Engineer: What is the target, and where does the binder sit?

Analyst: It is RelE, the toxin of a bacterial addiction module. The site is a largely helical surface with an adjoining strand and loops. All structures and outcomes here are computed, with no measured affinity behind them.

Engineer: The target sequence is MKYDLKIQKNAKKSLAKISEPFQTKIINKIYALANEPYYNTKKLTGREAYRIRIGSYRVIYEINDNELIILVISIGHRKNIYSR

The starting design, a 65-residue minibinder, is MPPTREQTRRFLRRFRRVLRRQGISPSDARRLEAAGAAKFRGFPAMDPVKVARFIAELLILRLRQ

The two are predicted to dock like this:
């Protein structure tokens, strides 16, 4: 089953600042979520959101199974991903 | 597996359209097109039109930051 992928503006801005080769690796992982949104992912404690890892980077996203939508909320280095 | 010639043409057509709509200078456009084409080769299984829009937006954001 294939989900529609949406990326929030702030996550897209963060991604734009990430250098290669990590930027390309992260994009590939995010688009792979459209086919297998639960594969090799971790559900965040206390919220309906998930996290995948790419080296030292993390992608936080939500899955809407009713609309078949994946919403990428944030992208960043593990040291910075949980701060506002 | 590299993208087909048709996939590349569809990518470049949409990519250039996004750059023009965003007012990117001709010299920046040539530079972004080269970078975008190289990055596109990393996503051959994706819809070239959607990938072109995404990559162009990403490179424009980086240019303007």
């Amino acid at each position: 089953m294939k989900y529609d992928l949406k990326i929030q503006k702030n996550a897209k801005k963060s991604l734009a600042k990430i250098s290669e080769p990590f930027q390309t690796k992260i994009i590939n992982k995010i688009y792979a979520l459209a086919n297998e949104p639960y594969y090799n992912t971790k559900k965040l404690t206390g919220r309906e959101a998930y996290r995948i890892r790419i080296g030292s980077y993390r992608v936080i996203y939500e899955i809407n199974d009713n609309e078949l939508i994946i919403l990428v909320i944030s992208i960043g280095h593990r040291k910075n991903i949980y701060s506002r | 597996m590299p993208p087909t010639r048709e996939q590349t043409r569809r990518f470049l057509r949409r990519f250039r359209r996004v750059l023009r709509r965003q007012g990117i200078s001709p010299s920046d456009a040539r530079r972004l097109e080269a970078a975008g084409a190289a990055k596109f080769r990393g996503f051959p299984a994706m819809d070239p039109v959607k990938v072109a829009r995404f990559i162009a937006e990403l490179l424009i954001l980086r240019l303007r930051q």

What holds them together in the model?

Analyst: The binder's Phe43, Met46, Phe54 and Leu58 cover a patch including target Ile7, Leu15, Ile27 and Tyr31. Around it, binder Lys39 and Glu57 form salt bridges with target Glu20 and Lys12, respectively.

Engineer: If the binder carried Lys50Gln, would its predicted binding get stronger?

Analyst: No, it would stay about the same. Lys50, in the binder's third helix, has no steady contact. Glutamine rests against target Tyr31 without apparent benefit, so the starting design remains the current lead.

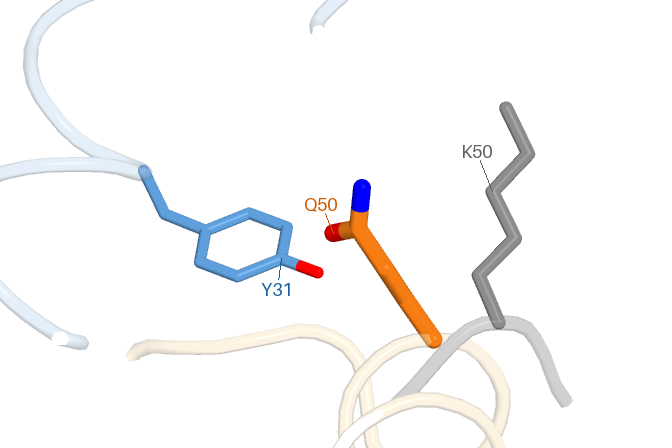
Lys50Gln beside target Tyr31, with the old side chain gray, the new one orange and target residues blue. Throughout, dashed lines are the polar contacts of just the one model drawn; the text follows the consensus of the predictions, so the two can differ.

Engineer: Up, down or flat: how does Gly42Ala affect predicted binding?

Analyst: Flat. Gly42, in the second helix, grazes target Asn28. Alanine brushes target Thr24 too, and binder Leu61 picks up target Ala16. A methyl group seems too little to matter, and the edit is dropped.

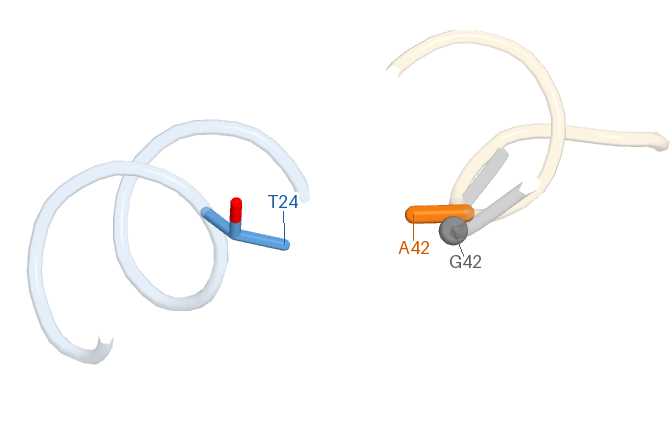
Gly42Ala near target Thr24.

Engineer: What's the predicted outcome of Leu58Gln?

Analyst: A reduction. From the third helix, Leu58 lies against target Leu15, Ala16 and Gln23. With glutamine, the complex cannot be modelled reliably. A polar amide probably suits this greasy spot poorly, and leucine stays.

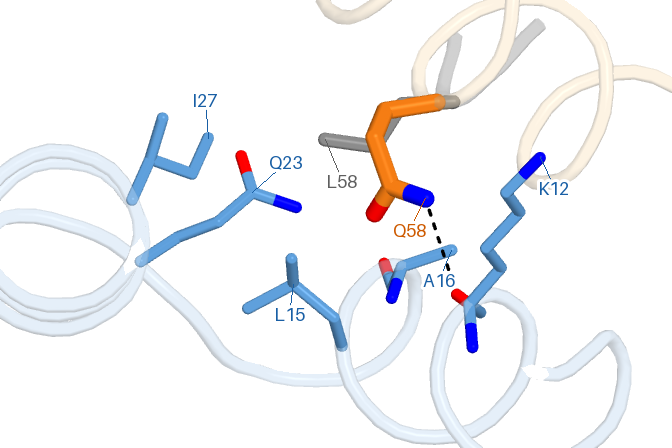
Leu58Gln among target Lys12, Leu15, Ala16, Gln23 and Ile27.

Engineer: Is the Gly42Asn candidate predicted to be a weaker or stronger partner?

Analyst: Stronger, it appears. Where glycine only skims target Asn28, asparagine settles against target Thr24. It reaches further than alanine and offers an amide to a polar neighbor, which may explain the difference. This becomes the current lead.

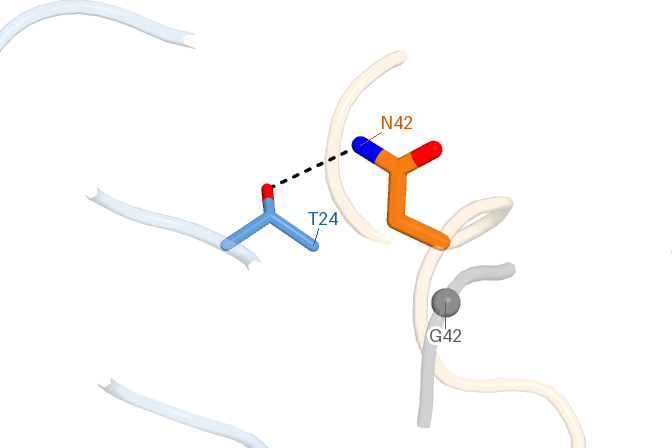
Gly42Asn beside target Thr24.

Engineer: Would Glu57Asp strengthen the current lead's predicted binding?

Analyst: No, it would be much the same. Both acids bridge from the third helix to target Lys12, whose flexible side chain can presumably accommodate the shorter one. Glu57 stays.

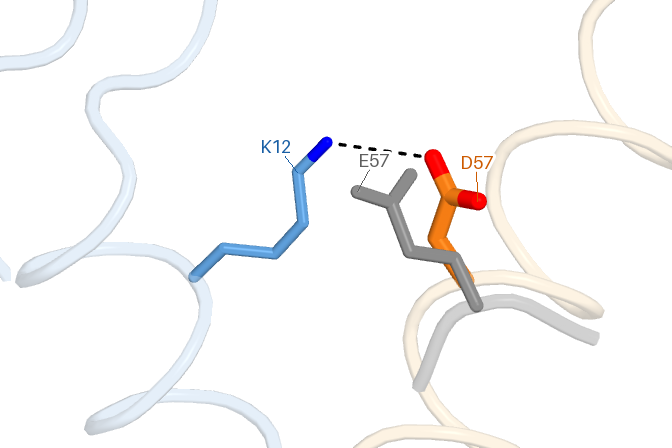
Glu57Asp with target Lys12.

Engineer: Does Lys39Phe send predicted binding up, down or nowhere?

Analyst: Down, sharply. Lys39, in the second helix, pairs with target Glu20 and hydrogen-bonds to target Gln23. Phenylalanine can do neither, a likely reason, though this candidate has no dependable placement to inspect. Lysine is kept.

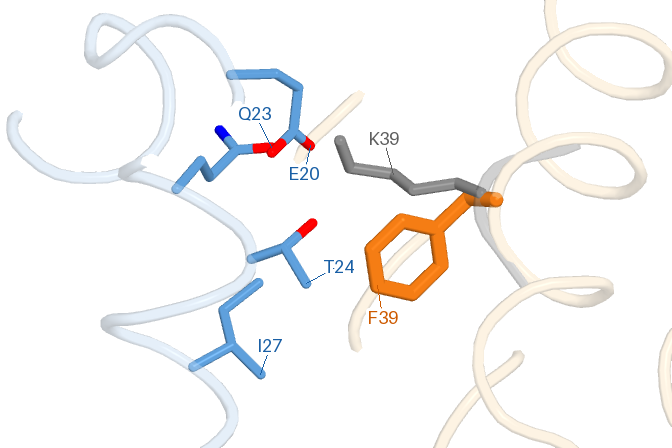
Lys39Phe, laid onto the earlier design's pose, near target Glu20, Gln23, Thr24 and Ile27.

Engineer: What outcome is computed for Phe43Leu?

Analyst: No meaningful shift. Phe43, in a loop, covers target Thr24, Ile27 and Asn28, and leucine keeps the latter two. Binder Asn42 trades target Thr24 for a backbone hydrogen bond with Asn28. Binder Lys50 and Val51 gain target Asp4 and Tyr31, respectively, while binder Leu61 loses target Lys13. These changes seem to balance, and Phe43 stays.

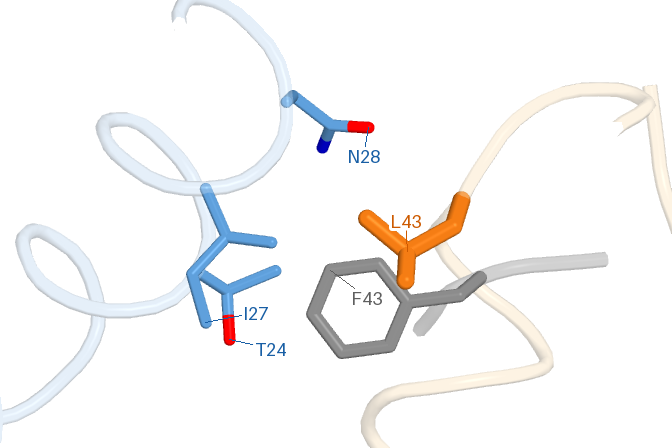
Phe43Leu against target Thr24, Ile27 and Asn28.

Engineer: Does Leu58Met make a weaker or stronger partner in the predictions?

Analyst: Weaker, it appears. Leucine nestles against target Leu15 and Ala16, whereas methionine leaves the binder's position uncertain. Since methionine is also nonpolar, the spot may need leucine's branched shape as well as its greasiness. The current lead stands.

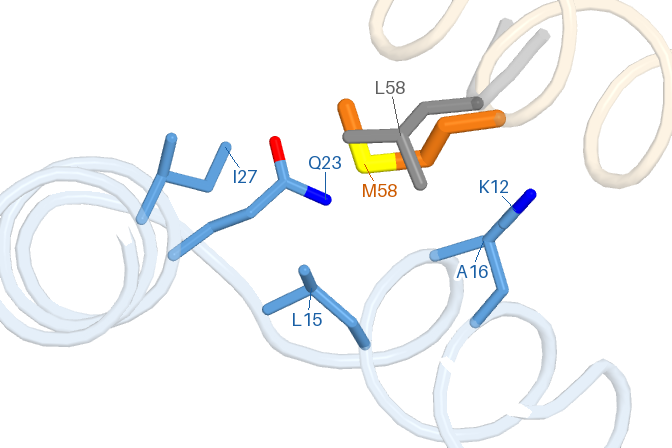
Leu58Met among target Lys12, Leu15, Ala16, Gln23 and Ile27.

Engineer: With Asn42 in place, would Lys50Gln strengthen predicted binding?

Analyst: No, it would hardly change. Neither lysine nor glutamine holds a lasting contact here, so there seems little to gain or lose. Lys50 remains.

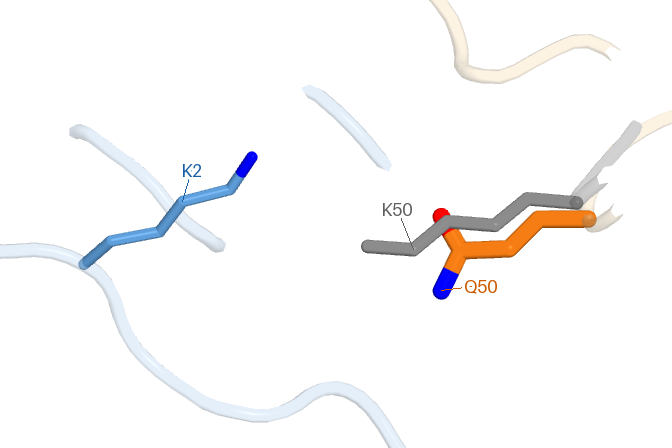
Lys50Gln near target Lys2.

Engineer: Up, down or flat for the binder's Arg9Glu?

Analyst: Flat, in the prediction. This position is in the first helix, away from the target, and neither side chain engages it. That likely explains why reversing the charge does so little. The edit is set aside.

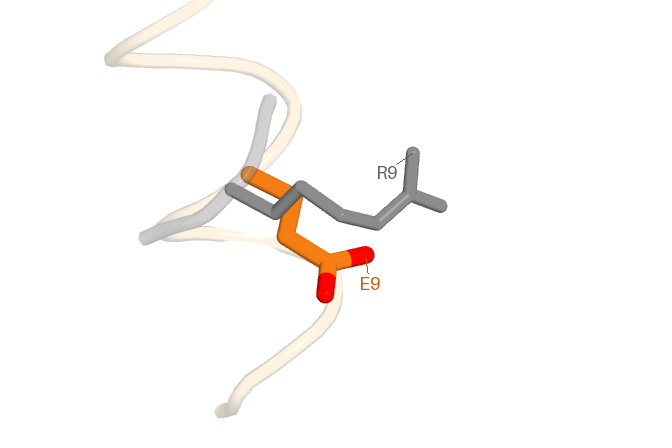
Arg9Glu, with no target residue close enough to draw.

Engineer: What's the expected binding outcome of Lys39Tyr?

Analyst: A large reduction. Lysine's links to target Glu20 and Gln23 give way to a complex with no trustworthy arrangement. Tyrosine can hydrogen-bond but, like phenylalanine, is bulky and uncharged, suggesting that this spot wants a slender, positive side chain. Lys39 stays.

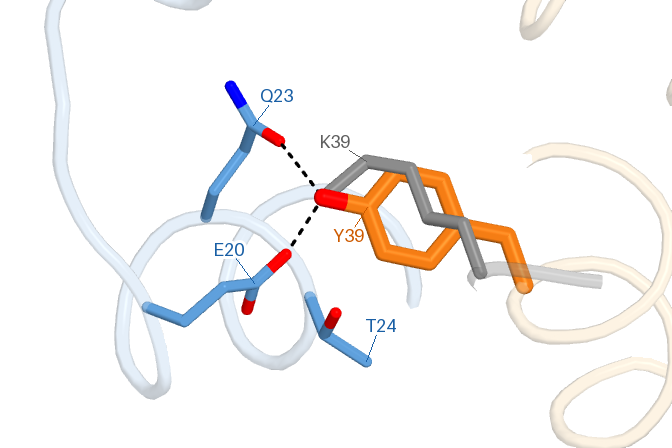
Lys39Tyr near target Glu20, Gln23 and Thr24.

Engineer: Is Phe54Leu modelled as a weaker or stronger partner?

Analyst: Much stronger, it appears. In the current lead's third helix, Phe54 meets target Ile7, Leu15, Ile27 and Tyr31. Leucine keeps all but Leu15, and binder Arg62 gains a hydrogen bond to the backbone of target Ala16. Perhaps the smaller side chain lets the helix seat better. This candidate takes over as the current lead.

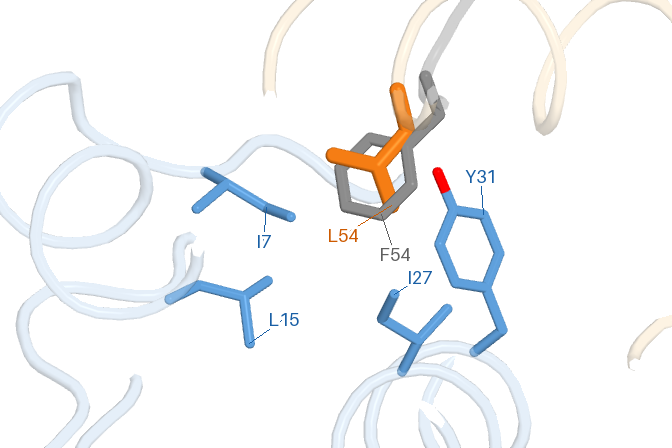
Phe54Leu among target Ile7, Leu15, Ile27 and Tyr31.

Engineer: If the binder also carried Met46Leu, would predicted binding get stronger?

Analyst: Yes, it would. From its loop, Met46 touches target Ile27 and Tyr31. Leucine keeps only Tyr31, while binder Lys50 gains a backbone hydrogen bond with that tyrosine. A more compact side chain may allow a closer fit there. The edit joins the current lead.

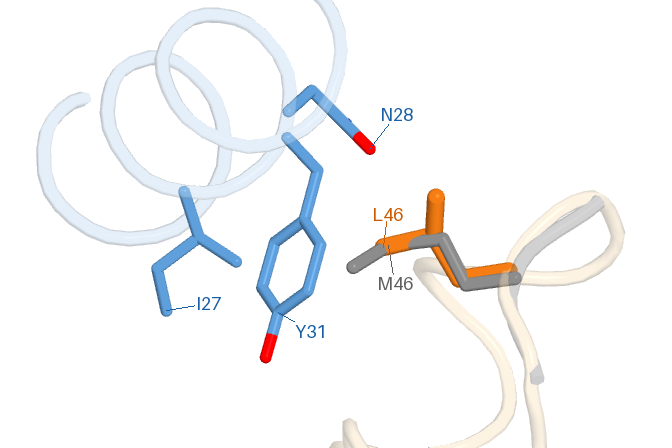
Met46Leu near target Ile27, Asn28 and Tyr31.

Engineer: On this background, is predicted binding up, down or flat with Lys50Gln?

Analyst: Flat. Packing against target Tyr31 replaces the backbone hydrogen bond to it, and binder Gln65 loses target Lys17. The exchange looks roughly even, and lysine stays.

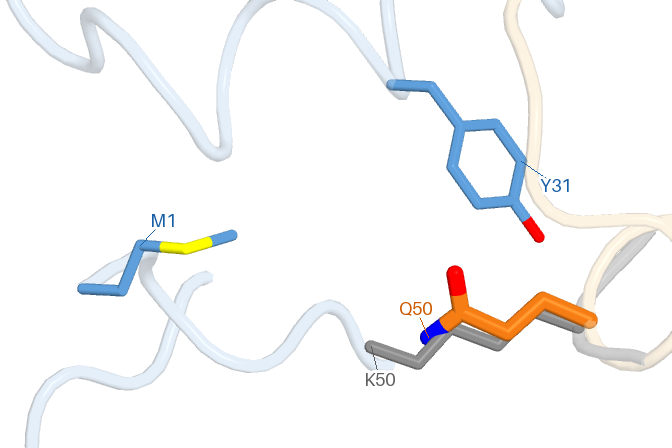
Lys50Gln near target Met1 and Tyr31.

Engineer: And the predicted outcome of Lys50Arg?

Analyst: No real shift. Arginine gives up the bond to target Tyr31, instead touching target Met1 and forming a salt bridge with target Asp4. Binder Gln65 again leaves target Lys17. A salt bridge at the rim may be worth little, since water competes for it. The current lead is unchanged.

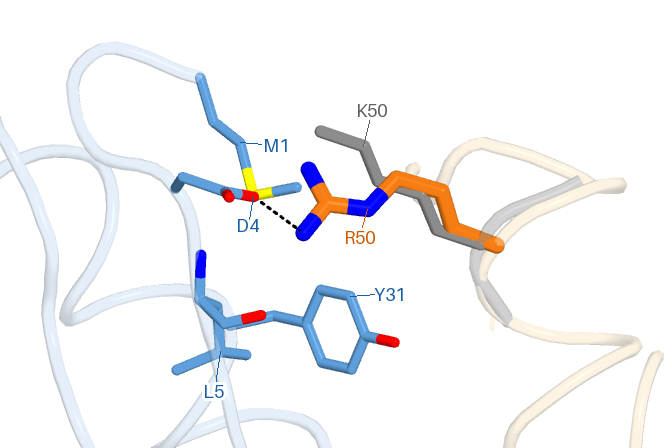
Lys50Arg near target Met1, Asp4, Leu5 and Tyr31.

Engineer: Is Phe43His expected to be a weaker or stronger partner?

Analyst: Far weaker, it appears. Histidine still covers target Thr24 and Ile27, and swaps packing on Asn28 for a hydrogen bond. Binder Asn42 gains a backbone bond with target Asn28 but loses its hydrogen bond to Thr24, and binder Gln65 loses target Lys17. Since leucine is tolerated on an earlier background, the likely cost is burying a polar ring against target Ile27. Phe43 is kept.

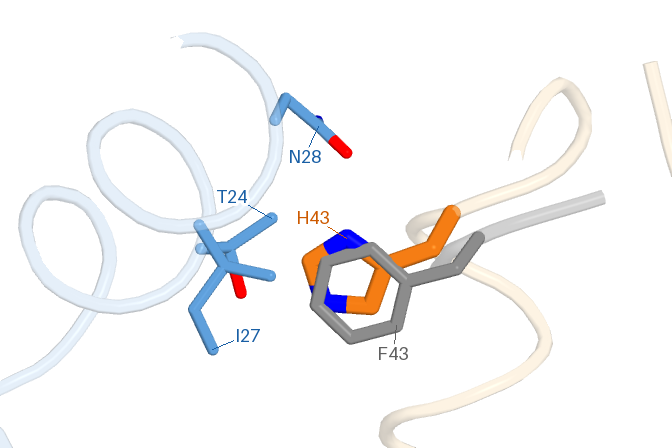
Phe43His against target Thr24, Ile27 and Asn28.

Engineer: Would Leu61Met make predicted binding stronger?

Analyst: No, it would stay about level. Late in the third helix, both side chains lie against target Lys12, Lys13 and Ala16. The lysines' pliable hydrocarbon stems probably accept either shape. Leu61 stays.

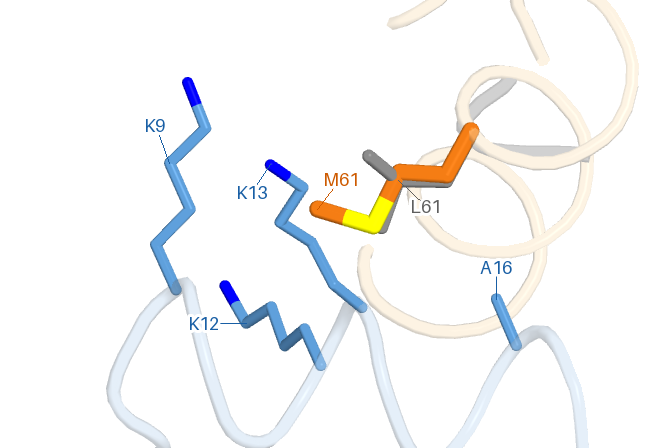
Leu61Met near target Lys9, Lys12, Lys13 and Ala16.

Engineer: Up, down or flat: what does Arg62Phe do to predicted binding?

Analyst: Down, by a lot. Arg62, in the same helix, leans on target Ala16 and hydrogen-bonds to its backbone. Phenylalanine makes only glancing contact and cannot donate that bond, which plausibly explains the drop. Arginine is retained.

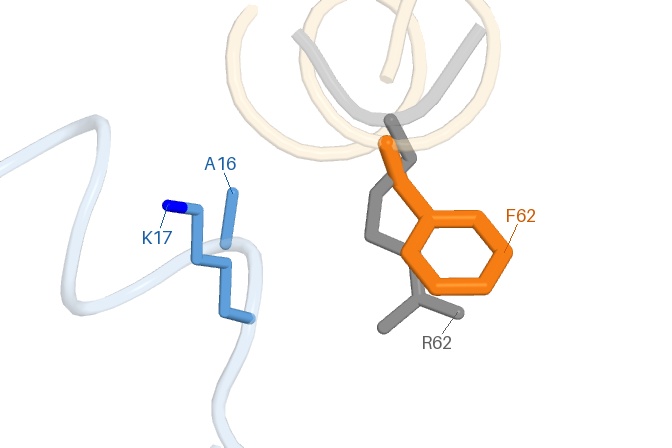
Arg62Phe near target Ala16 and Lys17.

Engineer: Which design comes out best overall?

Analyst: The one carrying Gly42Asn, Phe54Leu and Met46Leu, predicted to bind far better than the start, with a confidently modelled interface. Its sequence is MPPTREQTRRFLRRFRRVLRRQGISPSDARRLEAAGAAKFRNFPALDPVKVARLIAELLILRLRQ

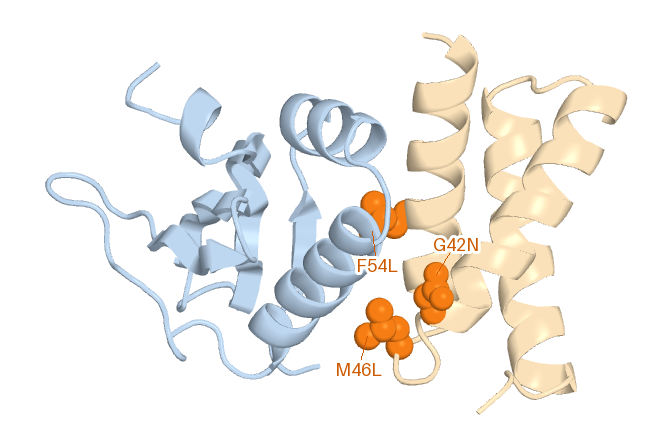
The final complex, with the target pale blue, the binder pale orange and side chains that differ from the start as orange spheres.

Engineer: So what does this target want from a binder?

Analyst: The predictions favor a well-fitted nonpolar center: leucines at binder positions 46, 54 and 58 against target Ile7, Leu15, Ala16, Ile27 and Tyr31, with phenylalanine or possibly leucine at 43. Fit appears to matter more than size, since leucine at 46 and 54 touches fewer residues yet does better.

Around that center, they favor binder Lys39 for target Glu20 and Gln23, binder Asn42 for target Thr24, and binder Arg62 for the backbone of target Ala16. Binder position 57 accepts either acid opposite target Lys12, and 61 takes leucine or methionine. The edits tried at 9 and 50 make little difference.

They disfavor the aromatic rings tried at binder positions 39 and 62, histidine at 43, and glutamine or methionine at 58.